Engineer: The target is the hemerythrin HHE cation binding domain-containing protein from Nannocystis, and the binder is a 70-residue minibinder.
Target sequence: MSEPTIWDLLERDHEALGALLADIQAAPEAAARGLLPRFVCELTAHARAKGSVLYGHLLHDERARAQVVEGLEELERIRAAHADLELLPAGDEKWSVRLAALADAVRTHFRVEKTELLALARQALSEVQATELGARYLAERARIKGDLSCFADSR
Starting binder sequence: MPNIEYQGIILDVISGYLSTIPDDHPDAAFYQDARRKRERYIDAARNGTPEEEAEALAEAREVVRAIGRR

Predicted structure:
Amino acid sequence: MSEPTIWDLLERDHEALGALLADIQAAPEAAARGLLPRFVCELTAHARAKGSVLYGHLLHDERARAQVVEGLEELERIRAAHADLELLPAGDEKWSVRLAALADAVRTHFRVEKTELLALARQALSEVQATELGARYLAERARIKGDLSCFADSR
Amino acid sequence: MPNIEYQGIILDVISGYLSTIPDDHPDAAFYQDARRKRERYIDAARNGTPEEEAEALAEAREVVRAIGRR
Repeated sequence: MSEPTIWDLLERDHEALGALLADIQAAPEAAARGLLPRFVCELTAHARAKGSVLYGHLLHDERARAQVVEGLEELERIRAAHADLELLPAGDEKWSVRLAALADAVRTHFRVEKTELLALARQALSEVQATELGARYLAERARIKGDLSCFADSR
Repeated sequence: MPNIEYQGIILDVISGYLSTIPDDHPDAAFYQDARRKRERYIDAARNGTPEEEAEALAEAREVVRAIGRR
């Protein structure tokens, strides 16, 4: 049995997050609001683990630096879109539009990262290194999830 | 109530970047400034006002942007 690389793990997490996001978009607002804390918790743990393990490492790579910075700007746009969505009271007519904005920001980030940053990262790292980073990614994600509340308060 | 920011990734990225740089690196002023700004953000997130946290985060983002321009 081969150990997964960080590339395998990121793809798996993006697929899981994408599926949950699709469920949220398909659900009525009340149900979507019930699912959203889980999505935010999983996305946060994913983004922080990826930041610590992969992005921090890639900042030493001359070719990847600019794409790391762009990735962080994309993540800030996701945070801002989520914050904007959270400001809405229950039943607000803008719910669907702001949820779509959050979803578009997330999906854009996953797509750009895959095609730009991760393409460069795969060239910069050996398979052995990618497997080692994979193990560290899983450990960091688990640690961060342990520190987070997956069902955050409505505020 | 936890004061944990959802997107604390800037802090994590700086920590990862600094993890391989020895304390006595010849370009110490740059790296010590990065470490100082990381610590300021951690303190502001735990103990500061929302305004203090936002300011410290903006400084931390500038550290990453400065690295990106090198």
Structures and binding effects alike are computed here, and none of them is measured. The starting binder is the first reference. How would you characterise the impact of aspartate in place of Ile67, in the binder's third helix, on the bound state?

Analyst: The bound state is predicted to be essentially unaltered, so the reference stays as it is. Ile67 packs on the target's Leu59, and Asp67 makes no lasting contact. Nearby, the backbones of binder Val63 and Val64 gain hydrogen bonds to target Arg65, while the backbone of binder Tyr17 loses its hydrogen bond to target His60. The single contact from Ile67 probably contributes little.

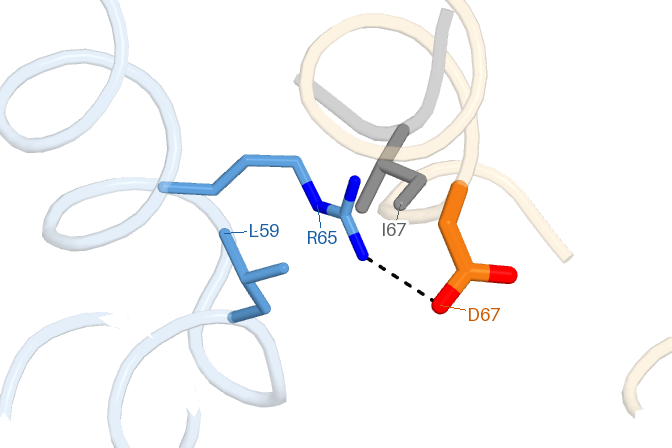
Aspartate in place of binder Ile67, with the old side chain in gray, the new one in orange and target residues Leu59 and Arg65 in blue. These views use one predicted model apiece and draw its polar contacts as dashes; the description keeps to bonds found in a majority of the models.

Engineer: For binding to the target, is the variant with lysine in place of Gly8, in the first helix, an upgrade or a downgrade?

Analyst: An upgrade, by prediction, and it becomes the new reference. Gly8 only grazes the target's Arg48, whereas Lys8 packs on it, even though the two carry like charges. Binder Tyr6 also gains packing on target Leu72 and a side-chain hydrogen bond to that residue's backbone; binder Ile9 gives up its contact with target Leu75. A plausible reason for the gain is simply size: glycine has no side chain to lay against the target.

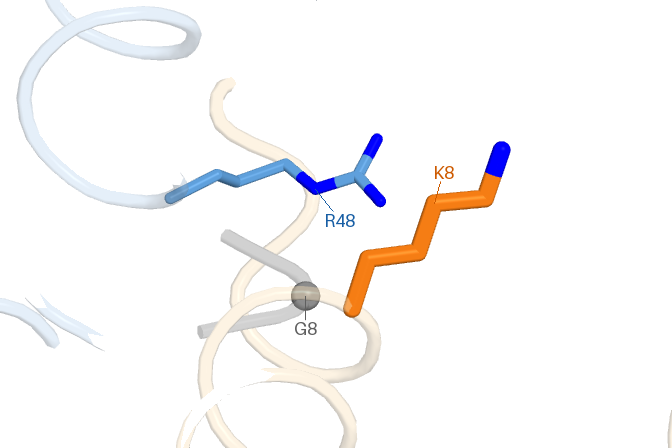
Lysine in place of binder Gly8, shown beside target residue Arg48.

Engineer: How does leucine in place of Met1, at the binder's very start, look for binding?

Analyst: Unremarkable, with predicted binding about the same, so the substitution is not carried forward. Met1 packs on the target's Glu86. Leu1 leaves it and packs on Thr44, Leu75 and Arg79 of the target, and its backbone hydrogen-bonds to target His82. That looks like a richer set of contacts, and nothing in them explains why no gain is predicted.

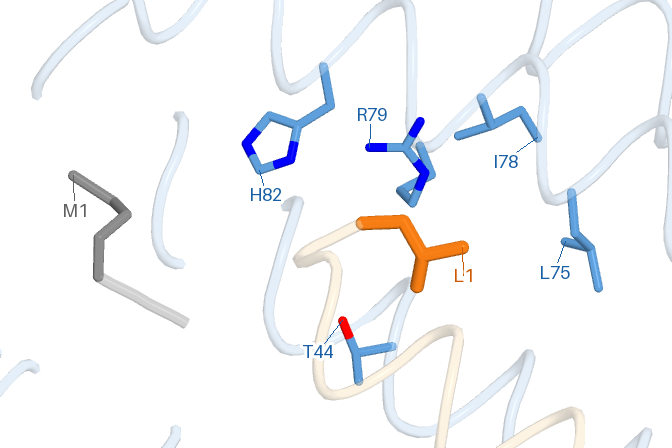
Leucine in place of binder Met1, with the old binder laid onto the new pose and target residues Thr44, Leu75, Ile78, Arg79 and His82 drawn.

Engineer: Two substitutions together now, both in the first helix: leucine in place of Ile9 and phenylalanine in place of Tyr17. Would you keep the variant or drop it?

Analyst: Drop it; binding is predicted to suffer. In the reference, Ile9 packs on the target's Ala47 and Arg48. Leu9 keeps Arg48, loses Ala47 and picks up Leu72 and Leu75. Phe17 retains every contact of Tyr17: packing on target Gly56, Leu59 and His60, plus the backbone hydrogen bond to His60. The visible change is therefore mostly at position 9, where leucine's different shape may suit the site less well, but the pair doesn't show which substitution does the harm.

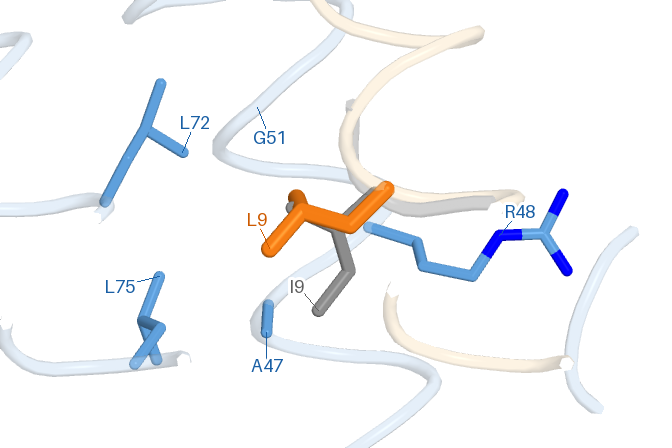
Leucine in place of binder Ile9, near target residues Ala47, Arg48, Gly51, Leu72 and Leu75.

Engineer: Next, tyrosine in place of Ile9 with tryptophan in place of Gly68, near the end of the third helix. Tell me whether this variant gains or loses affinity for the target.

Analyst: It is predicted to lose affinity, and the reference stands. Tyr9 gives up Ala47 and Arg48 on the target and packs on Leu72 and Leu75 instead. Trp68 does gain packing on target Arg65 and a backbone hydrogen bond to it, where Gly68 has only slight contacts. Elsewhere, binder Pro2 loses target Pro37, and binder Ile4 loses target Ile78 and Arg79. Tyrosine may be too bulky for the place isoleucine occupies, though the effect of Trp68 isn't separated out.

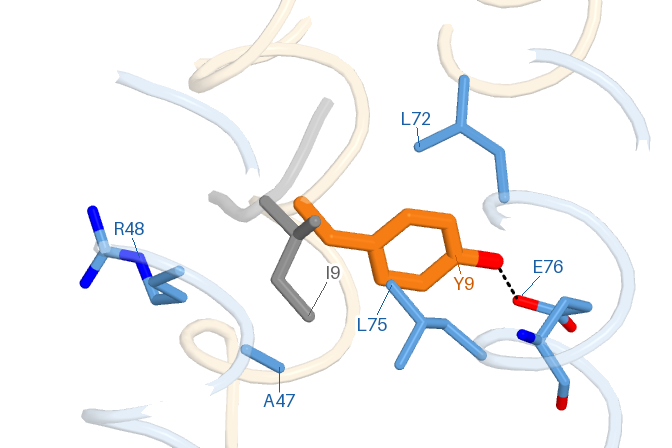
Tyrosine in place of binder Ile9, near target residues Ala47, Arg48, Leu72, Leu75 and Glu76.

Engineer: How would you characterise the impact of phenylalanine in place of Glu5 and asparagine in place of Tyr17, both in the first helix, on the bound state?

Analyst: The bound state is predicted to be strongly destabilised, so neither substitution is kept. Glu5 packs on the target's Thr44; Phe5 holds that contact and adds Ala47 and Arg79. Asn17 fares differently, keeping only Leu59 and losing Gly56, His60 and the backbone hydrogen bond. The loss probably owes something to replacing a large aromatic side chain with a small polar one, but Phe5 can't be cleared of blame.

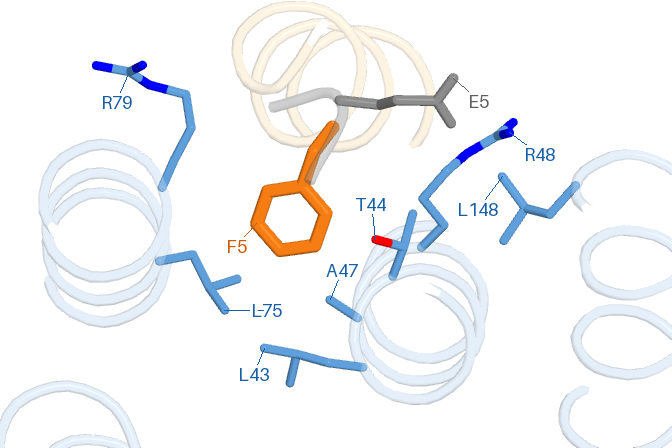
Phenylalanine in place of binder Glu5, near target residues Leu43, Thr44, Ala47, Arg48, Leu75, Arg79 and Leu148.

Engineer: Leucine in place of Ile9 comes up again, this time with glutamine in place of the binder's Arg65, in the third helix. For binding to the target, is that variant an upgrade or a downgrade?

Analyst: A downgrade, according to the prediction, and the reference is unchanged. Leu9 again exchanges target Ala47 for Leu72 and Leu75 while staying on Arg48. The binder's Arg65 forms a salt bridge with target Glu73; Gln65 is uncharged and merely brushes Glu73 and Val69. Losing that charge pairing may weaken the interface. Leu9 has now appeared in two losing pairs, which is suggestive, but neither pair isolates it.

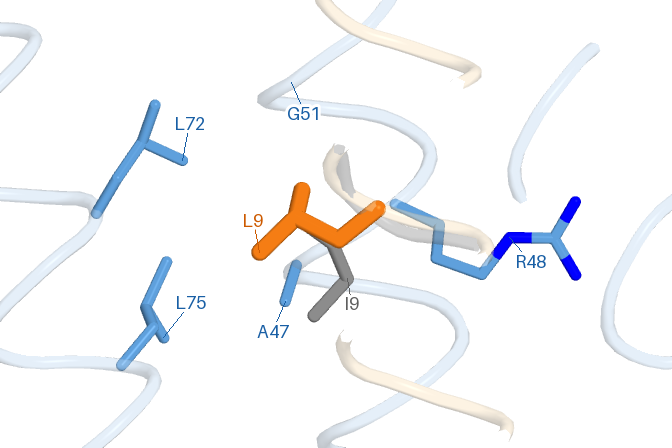
Leucine in place of binder Ile9, near target residues Ala47, Arg48, Gly51, Leu72 and Leu75.

Engineer: How does aspartate in place of Glu5, combined with alanine in place of Lys8, look for binding?

Analyst: Unremarkable, with predicted binding about level with the reference, which therefore stays. Asp5 is shorter than Glu5 and now only lightly touches the target's Thr44. Ala8 still packs on target Arg48, without placing a like charge beside it. The lysine's charge is probably not essential, which fits the idea that having some side chain at position 8 matters more than having a charged one.

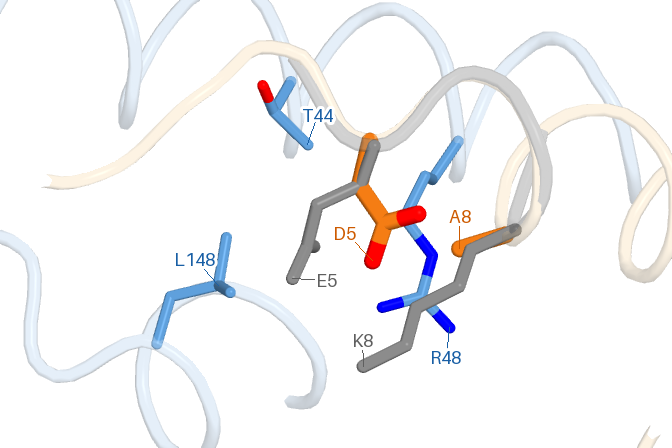
Aspartate in place of binder Glu5 and alanine in place of binder Lys8, near target residues Thr44, Arg48 and Leu148.

Engineer: Would you keep or drop the variant with asparagine in place of Val13, in the first helix, and tryptophan in place of Ile67?

Analyst: Drop it; a large loss of binding is predicted. Val13 packs on Gly51, Tyr55 and Leu72 of the target, and Ile67 packs on target Leu59. The variant's placement is too uncertain for its new contacts to be read. A polar amide probably suits Val13's largely nonpolar surroundings poorly. Position 67 accepts aspartate without a predicted penalty, but tryptophan is far larger, so its share remains open.

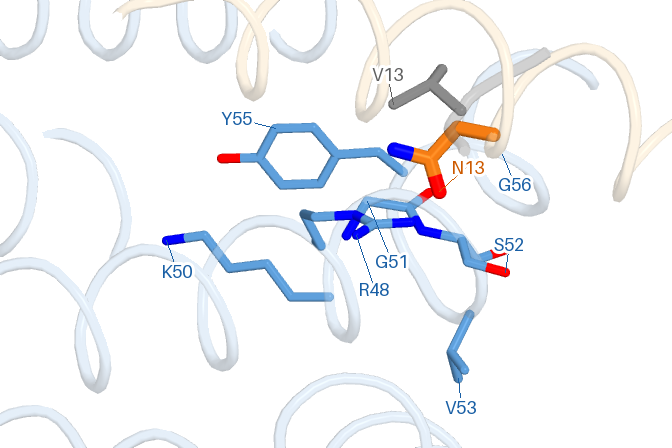
Asparagine in place of binder Val13, with the variant laid onto the earlier design's pose near target residues Arg48, Lys50, Gly51, Ser52, Val53, Tyr55 and Gly56.

Engineer: Threonine in place of Ile9 and tryptophan in place of Tyr17: tell me whether this variant gains or loses affinity.

Analyst: It loses affinity by a wide margin in the prediction, and the reference holds. Thr9 keeps target Arg48 but drops Ala47. Trp17 holds on to Leu59 and His60, adds the target's Arg65 and a side-chain hydrogen bond to the backbone of Leu59, and loses Gly56. Binder Lys8 and Asp12 both stop packing on target Arg48. Threonine's smaller, more polar side chain may be part of the trouble. Trp17 is still aromatic, so aromaticity at that position is not enough to rescue this pair.

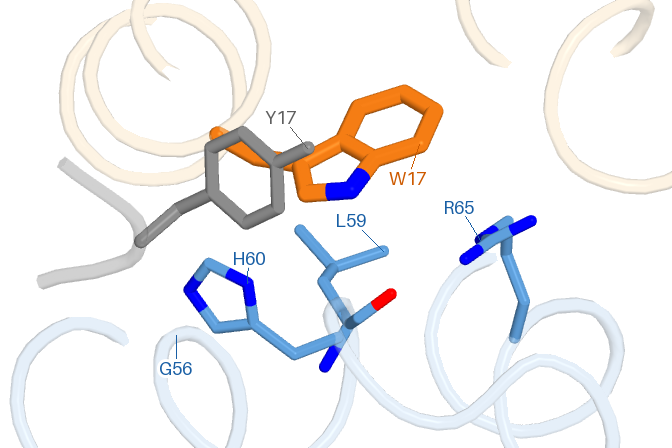
Tryptophan in place of binder Tyr17, near target residues Gly56, Leu59, His60 and Arg65.

Engineer: How would you characterise the impact of valine in place of Ile4 and lysine in place of Val13, both in the first helix, on the bound state?

Analyst: The bound state is predicted to be severely destabilised, and the reference doesn't move. Ile4 packs on Ile78, Arg79 and His82 of the target, and Val13 on Gly51, Tyr55 and Leu72. No trustworthy placement emerges for the variant, so what replaces those contacts is unknown. Putting a positive charge where valine packs is the likelier problem, since valine at position 4 is a much milder change, but the two aren't tested apart.

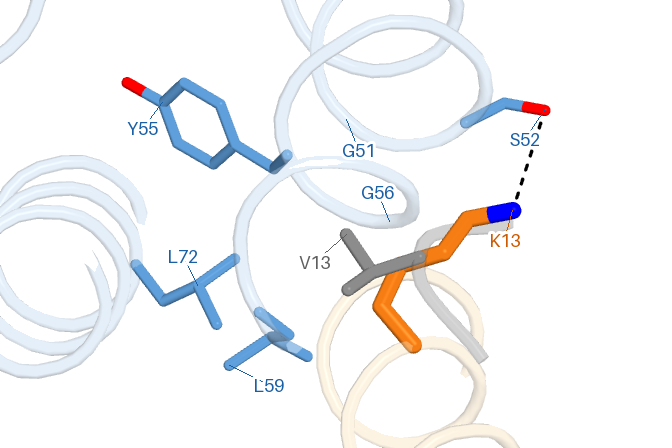
Lysine in place of binder Val13, near target residues Gly51, Ser52, Tyr55, Gly56, Leu59 and Leu72.

Engineer: For binding, is the variant with arginine in place of Tyr6 and aspartate in place of Tyr17 an upgrade or a downgrade?

Analyst: A steep downgrade, as predicted, so both tyrosines stay in the reference. Tyr6 packs on the target's Leu72, Leu75, Glu76 and Arg79, with its side chain hydrogen-bonded to the backbone of Leu72. Tyr17 covers Gly56, Leu59 and His60. The variant's own contacts can't be read with any confidence. Both substitutions swap an aromatic side chain that packs against leucine for a charged one, which plausibly costs binding; the split between them is unknown.

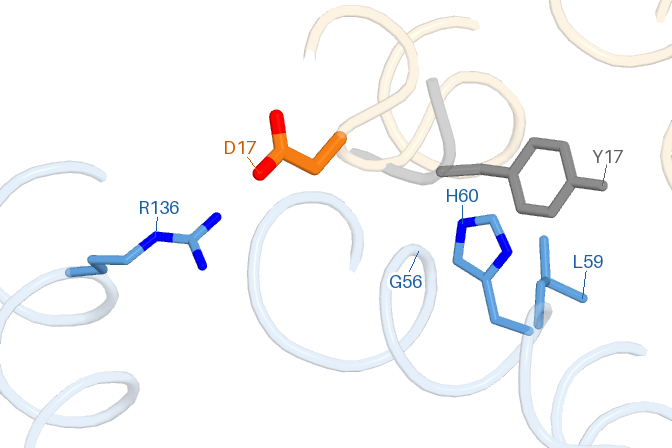
Aspartate in place of binder Tyr17, with the variant laid onto the earlier design's pose near target residues Gly56, Leu59, His60 and Arg136.

Engineer: How does methionine in place of the binder's Arg38, in the second helix, together with isoleucine in place of Val64, in the third, look for binding?

Analyst: Very promising: a large improvement is predicted, and this variant becomes the reference. The local contacts hardly account for it. Neither Arg38 nor Met38 has a lasting contact with the target, and Ile64, like Val64, only skims Val69 and Leu72, exchanging a light touch on Leu59 for one on Glu73. The binder does settle differently: Met1 gains packing on target Arg79 and a backbone hydrogen bond to His82, and Asn3 packs on Arg79, while Ile4 loses Ile78 and Arg79. Isoleucine's slightly larger nonpolar side chain may help, but the credit can't be divided.

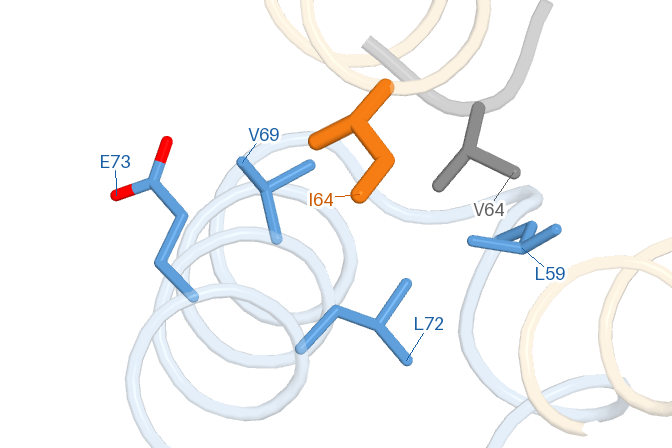
Isoleucine in place of binder Val64, near target residues Leu59, Val69, Leu72 and Glu73.

Engineer: Would you keep the variant with phenylalanine in place of Tyr6, or drop it?

Analyst: Either way; predicted binding doesn't shift, and the reference keeps Tyr6. Phe6 packs on the same target residues, Leu72, Leu75, Glu76 and Arg79, but lacks the hydroxyl and so loses the hydrogen bond to the backbone of Leu72. Binder Ile10 also lets go of Leu72. That hydrogen bond probably adds little beyond what the aromatic ring already provides.

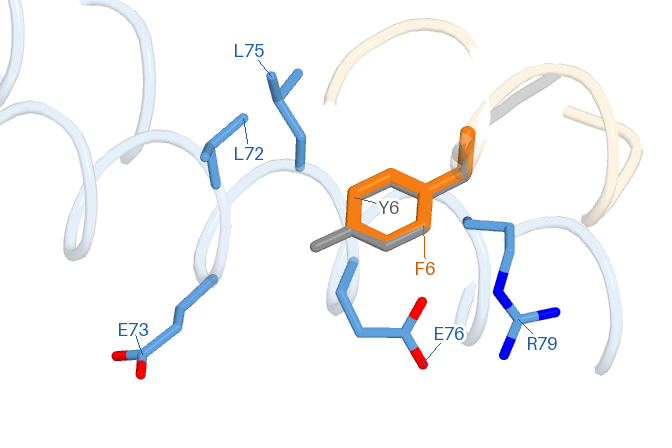
Phenylalanine in place of binder Tyr6, near target residues Leu72, Glu73, Leu75, Glu76 and Arg79.

Engineer: Glutamate in place of Ile9 and serine in place of Val13: does this variant gain or lose affinity for the target?

Analyst: It is predicted to lose a great deal of affinity, so the reference remains. In the current pose Ile9 packs on target Ala47, Arg48 and Leu75. Glu9 keeps the first two and forms a salt bridge with Arg79, but gives up Leu75. Ser13 reduces Val13's packing on Gly51, Tyr55 and Leu59 to passing touches. The new salt bridge evidently doesn't rescue the prediction, perhaps because both substitutions put polar groups where nonpolar ones pack.

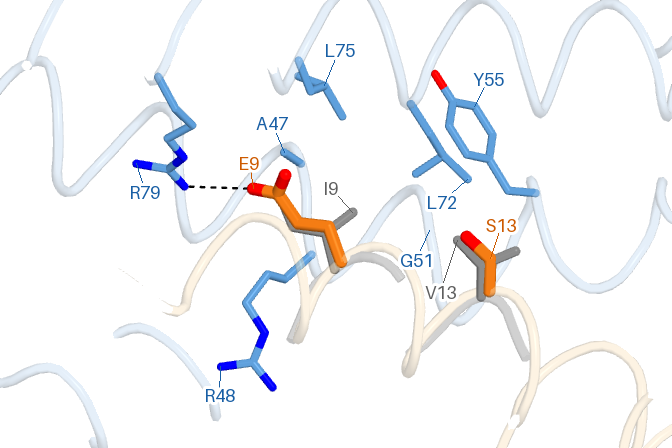
Glutamate in place of binder Ile9 and serine in place of binder Val13, near target residues Ala47, Arg48, Gly51, Tyr55, Leu72, Leu75 and Arg79.

Engineer: How would you characterise the impact of threonine in place of Glu5 and proline in place of Ile9 on the bound state?

Analyst: Strongly destabilised, by prediction, and nothing is carried forward. Glu5 packs on the target's Thr44 and Leu148 and forms a salt bridge with Arg48; Thr5 has only faint contacts. Pro9 keeps Arg48 but loses Ala47 and Leu75. The whole pose shifts, and binder Met1 and Asn3 lose their contacts with target Arg79. The smaller nonpolar side chain at position 9 is a plausible factor, though the pair doesn't isolate it.

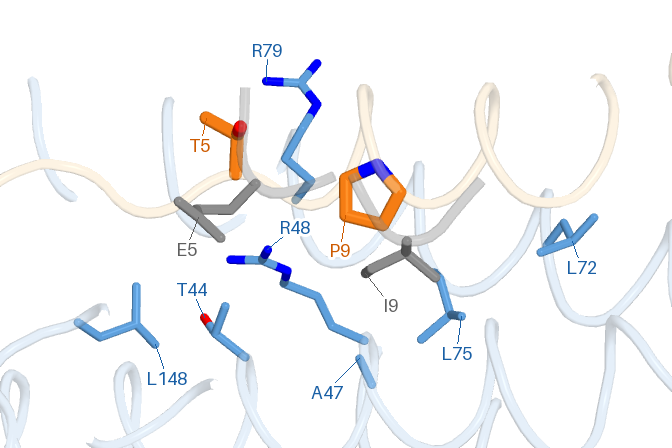
Threonine in place of binder Glu5 and proline in place of binder Ile9, near target residues Thr44, Ala47, Arg48, Leu72, Leu75, Arg79 and Leu148.

Engineer: Phenylalanine in place of Tyr6 returns, now with glutamine in place of Glu5. Upgrade or downgrade?

Analyst: An upgrade, in the prediction, and the new reference. Gln5 still packs on target Thr44 and Leu148, and a hydrogen bond to Arg48 replaces the salt bridge. Phe6 packs on Leu75, Glu76 and Arg79. Binder Asn3 now hydrogen-bonds to target Arg79, and binder Arg61 gains a salt bridge with Glu73. Since Phe6 alone leaves predicted binding unchanged, Gln5 probably matters here, either by itself or in combination with Phe6. An uncharged side chain of similar size evidently can serve beside Arg48.

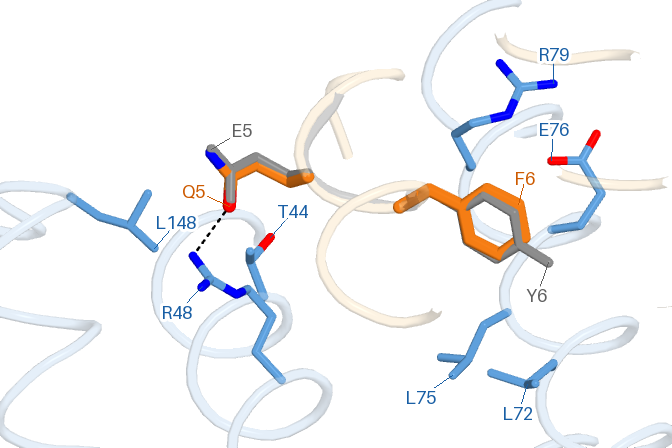
Phenylalanine in place of binder Tyr6 and glutamine in place of binder Glu5, near target residues Thr44, Arg48, Leu72, Leu75, Glu76, Arg79 and Leu148.

Engineer: How does tryptophan in place of Asn3 with leucine in place of Gly68 look for binding?

Analyst: Poor; binding is predicted to deteriorate, and the reference is retained. Trp3 packs on the target's His82 but loses Asn3's hydrogen bond to Arg79. Leu68 gains packing on target Ala66 and Val69. Against that, binder Gln5 loses Leu148, Arg61 loses its salt bridge with Glu76, and Arg70 no longer packs on target Arg65. Exchanging a small polar side chain for a bulky nonpolar one at position 3 may contribute, but Leu68 could equally be involved.

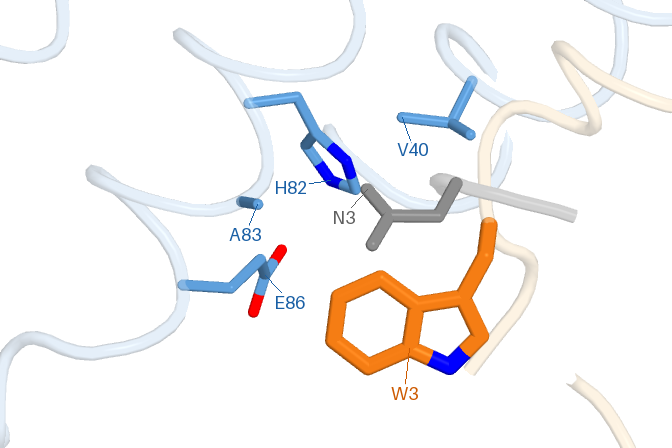
Tryptophan in place of binder Asn3, with the old binder laid onto the new pose near target residues Val40, His82, Ala83 and Glu86.

Engineer: Which design stands as the overall best?

Analyst: The variant with Gln5 and Phe6, which also carries Lys8, Met38 and Ile64. It is predicted to bind far better than the starting binder.
Final binder sequence: MPNIQFQKIILDVISGYLSTIPDDHPDAAFYQDARRKMERYIDAARNGTPEEEAEALAEAREVIRAIGRR

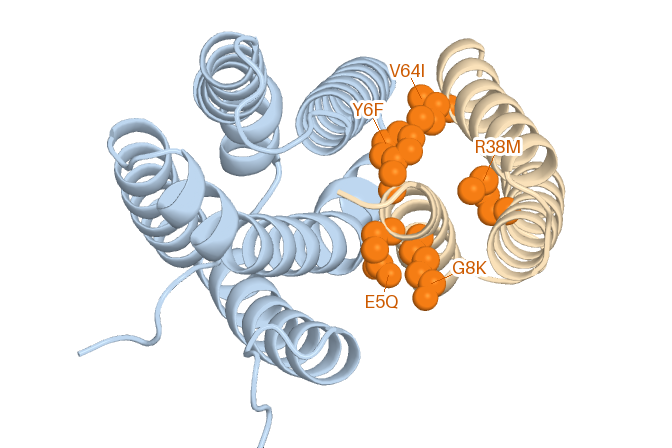
The whole final complex, with the target in pale blue, the binder in pale orange and the side chains that differ from the start as orange spheres.

Engineer: What does this target want from a binder?

Analyst: The predictions favor a first helix with a nonpolar face. Ile9 packs on target Ala47, Arg48 and Leu75, and Val13 on Gly51, Tyr55 and Leu59. Every variant that changes either one is predicted to lose, whether the newcomer is polar, charged or, at position 9, leucine or tyrosine. All of them carry a second substitution, so the pattern is strong but not proof for each residue. Position 17 favors tyrosine over Gly56, Leu59 and His60; asparagine, aspartate and tryptophan all sit in pairs with large predicted losses, phenylalanine in a milder one.

Position 6 needs an aromatic ring against Leu75, Glu76 and Arg79, and phenylalanine serves as well as tyrosine; arginine appears only in a losing pair. Position 5 favors glutamine, which reaches Thr44, Arg48 and Leu148. Position 8 favors a side chain over glycine, and the charge looks optional.

In the third helix, Ile64 belongs to the most improved pair, with Met38's share unresolved. Positive charge facing Glu73 and Glu76 also looks useful: Arg61 pairs with both in the final design, and removing Arg65's charge features in a losing pair. Position 67 looks forgiving of aspartate. What the predictions advise against is polar or charged side chains at 9 and 13, loss of the tyrosine at 17, and, more tentatively, bulky additions at 3 and 68.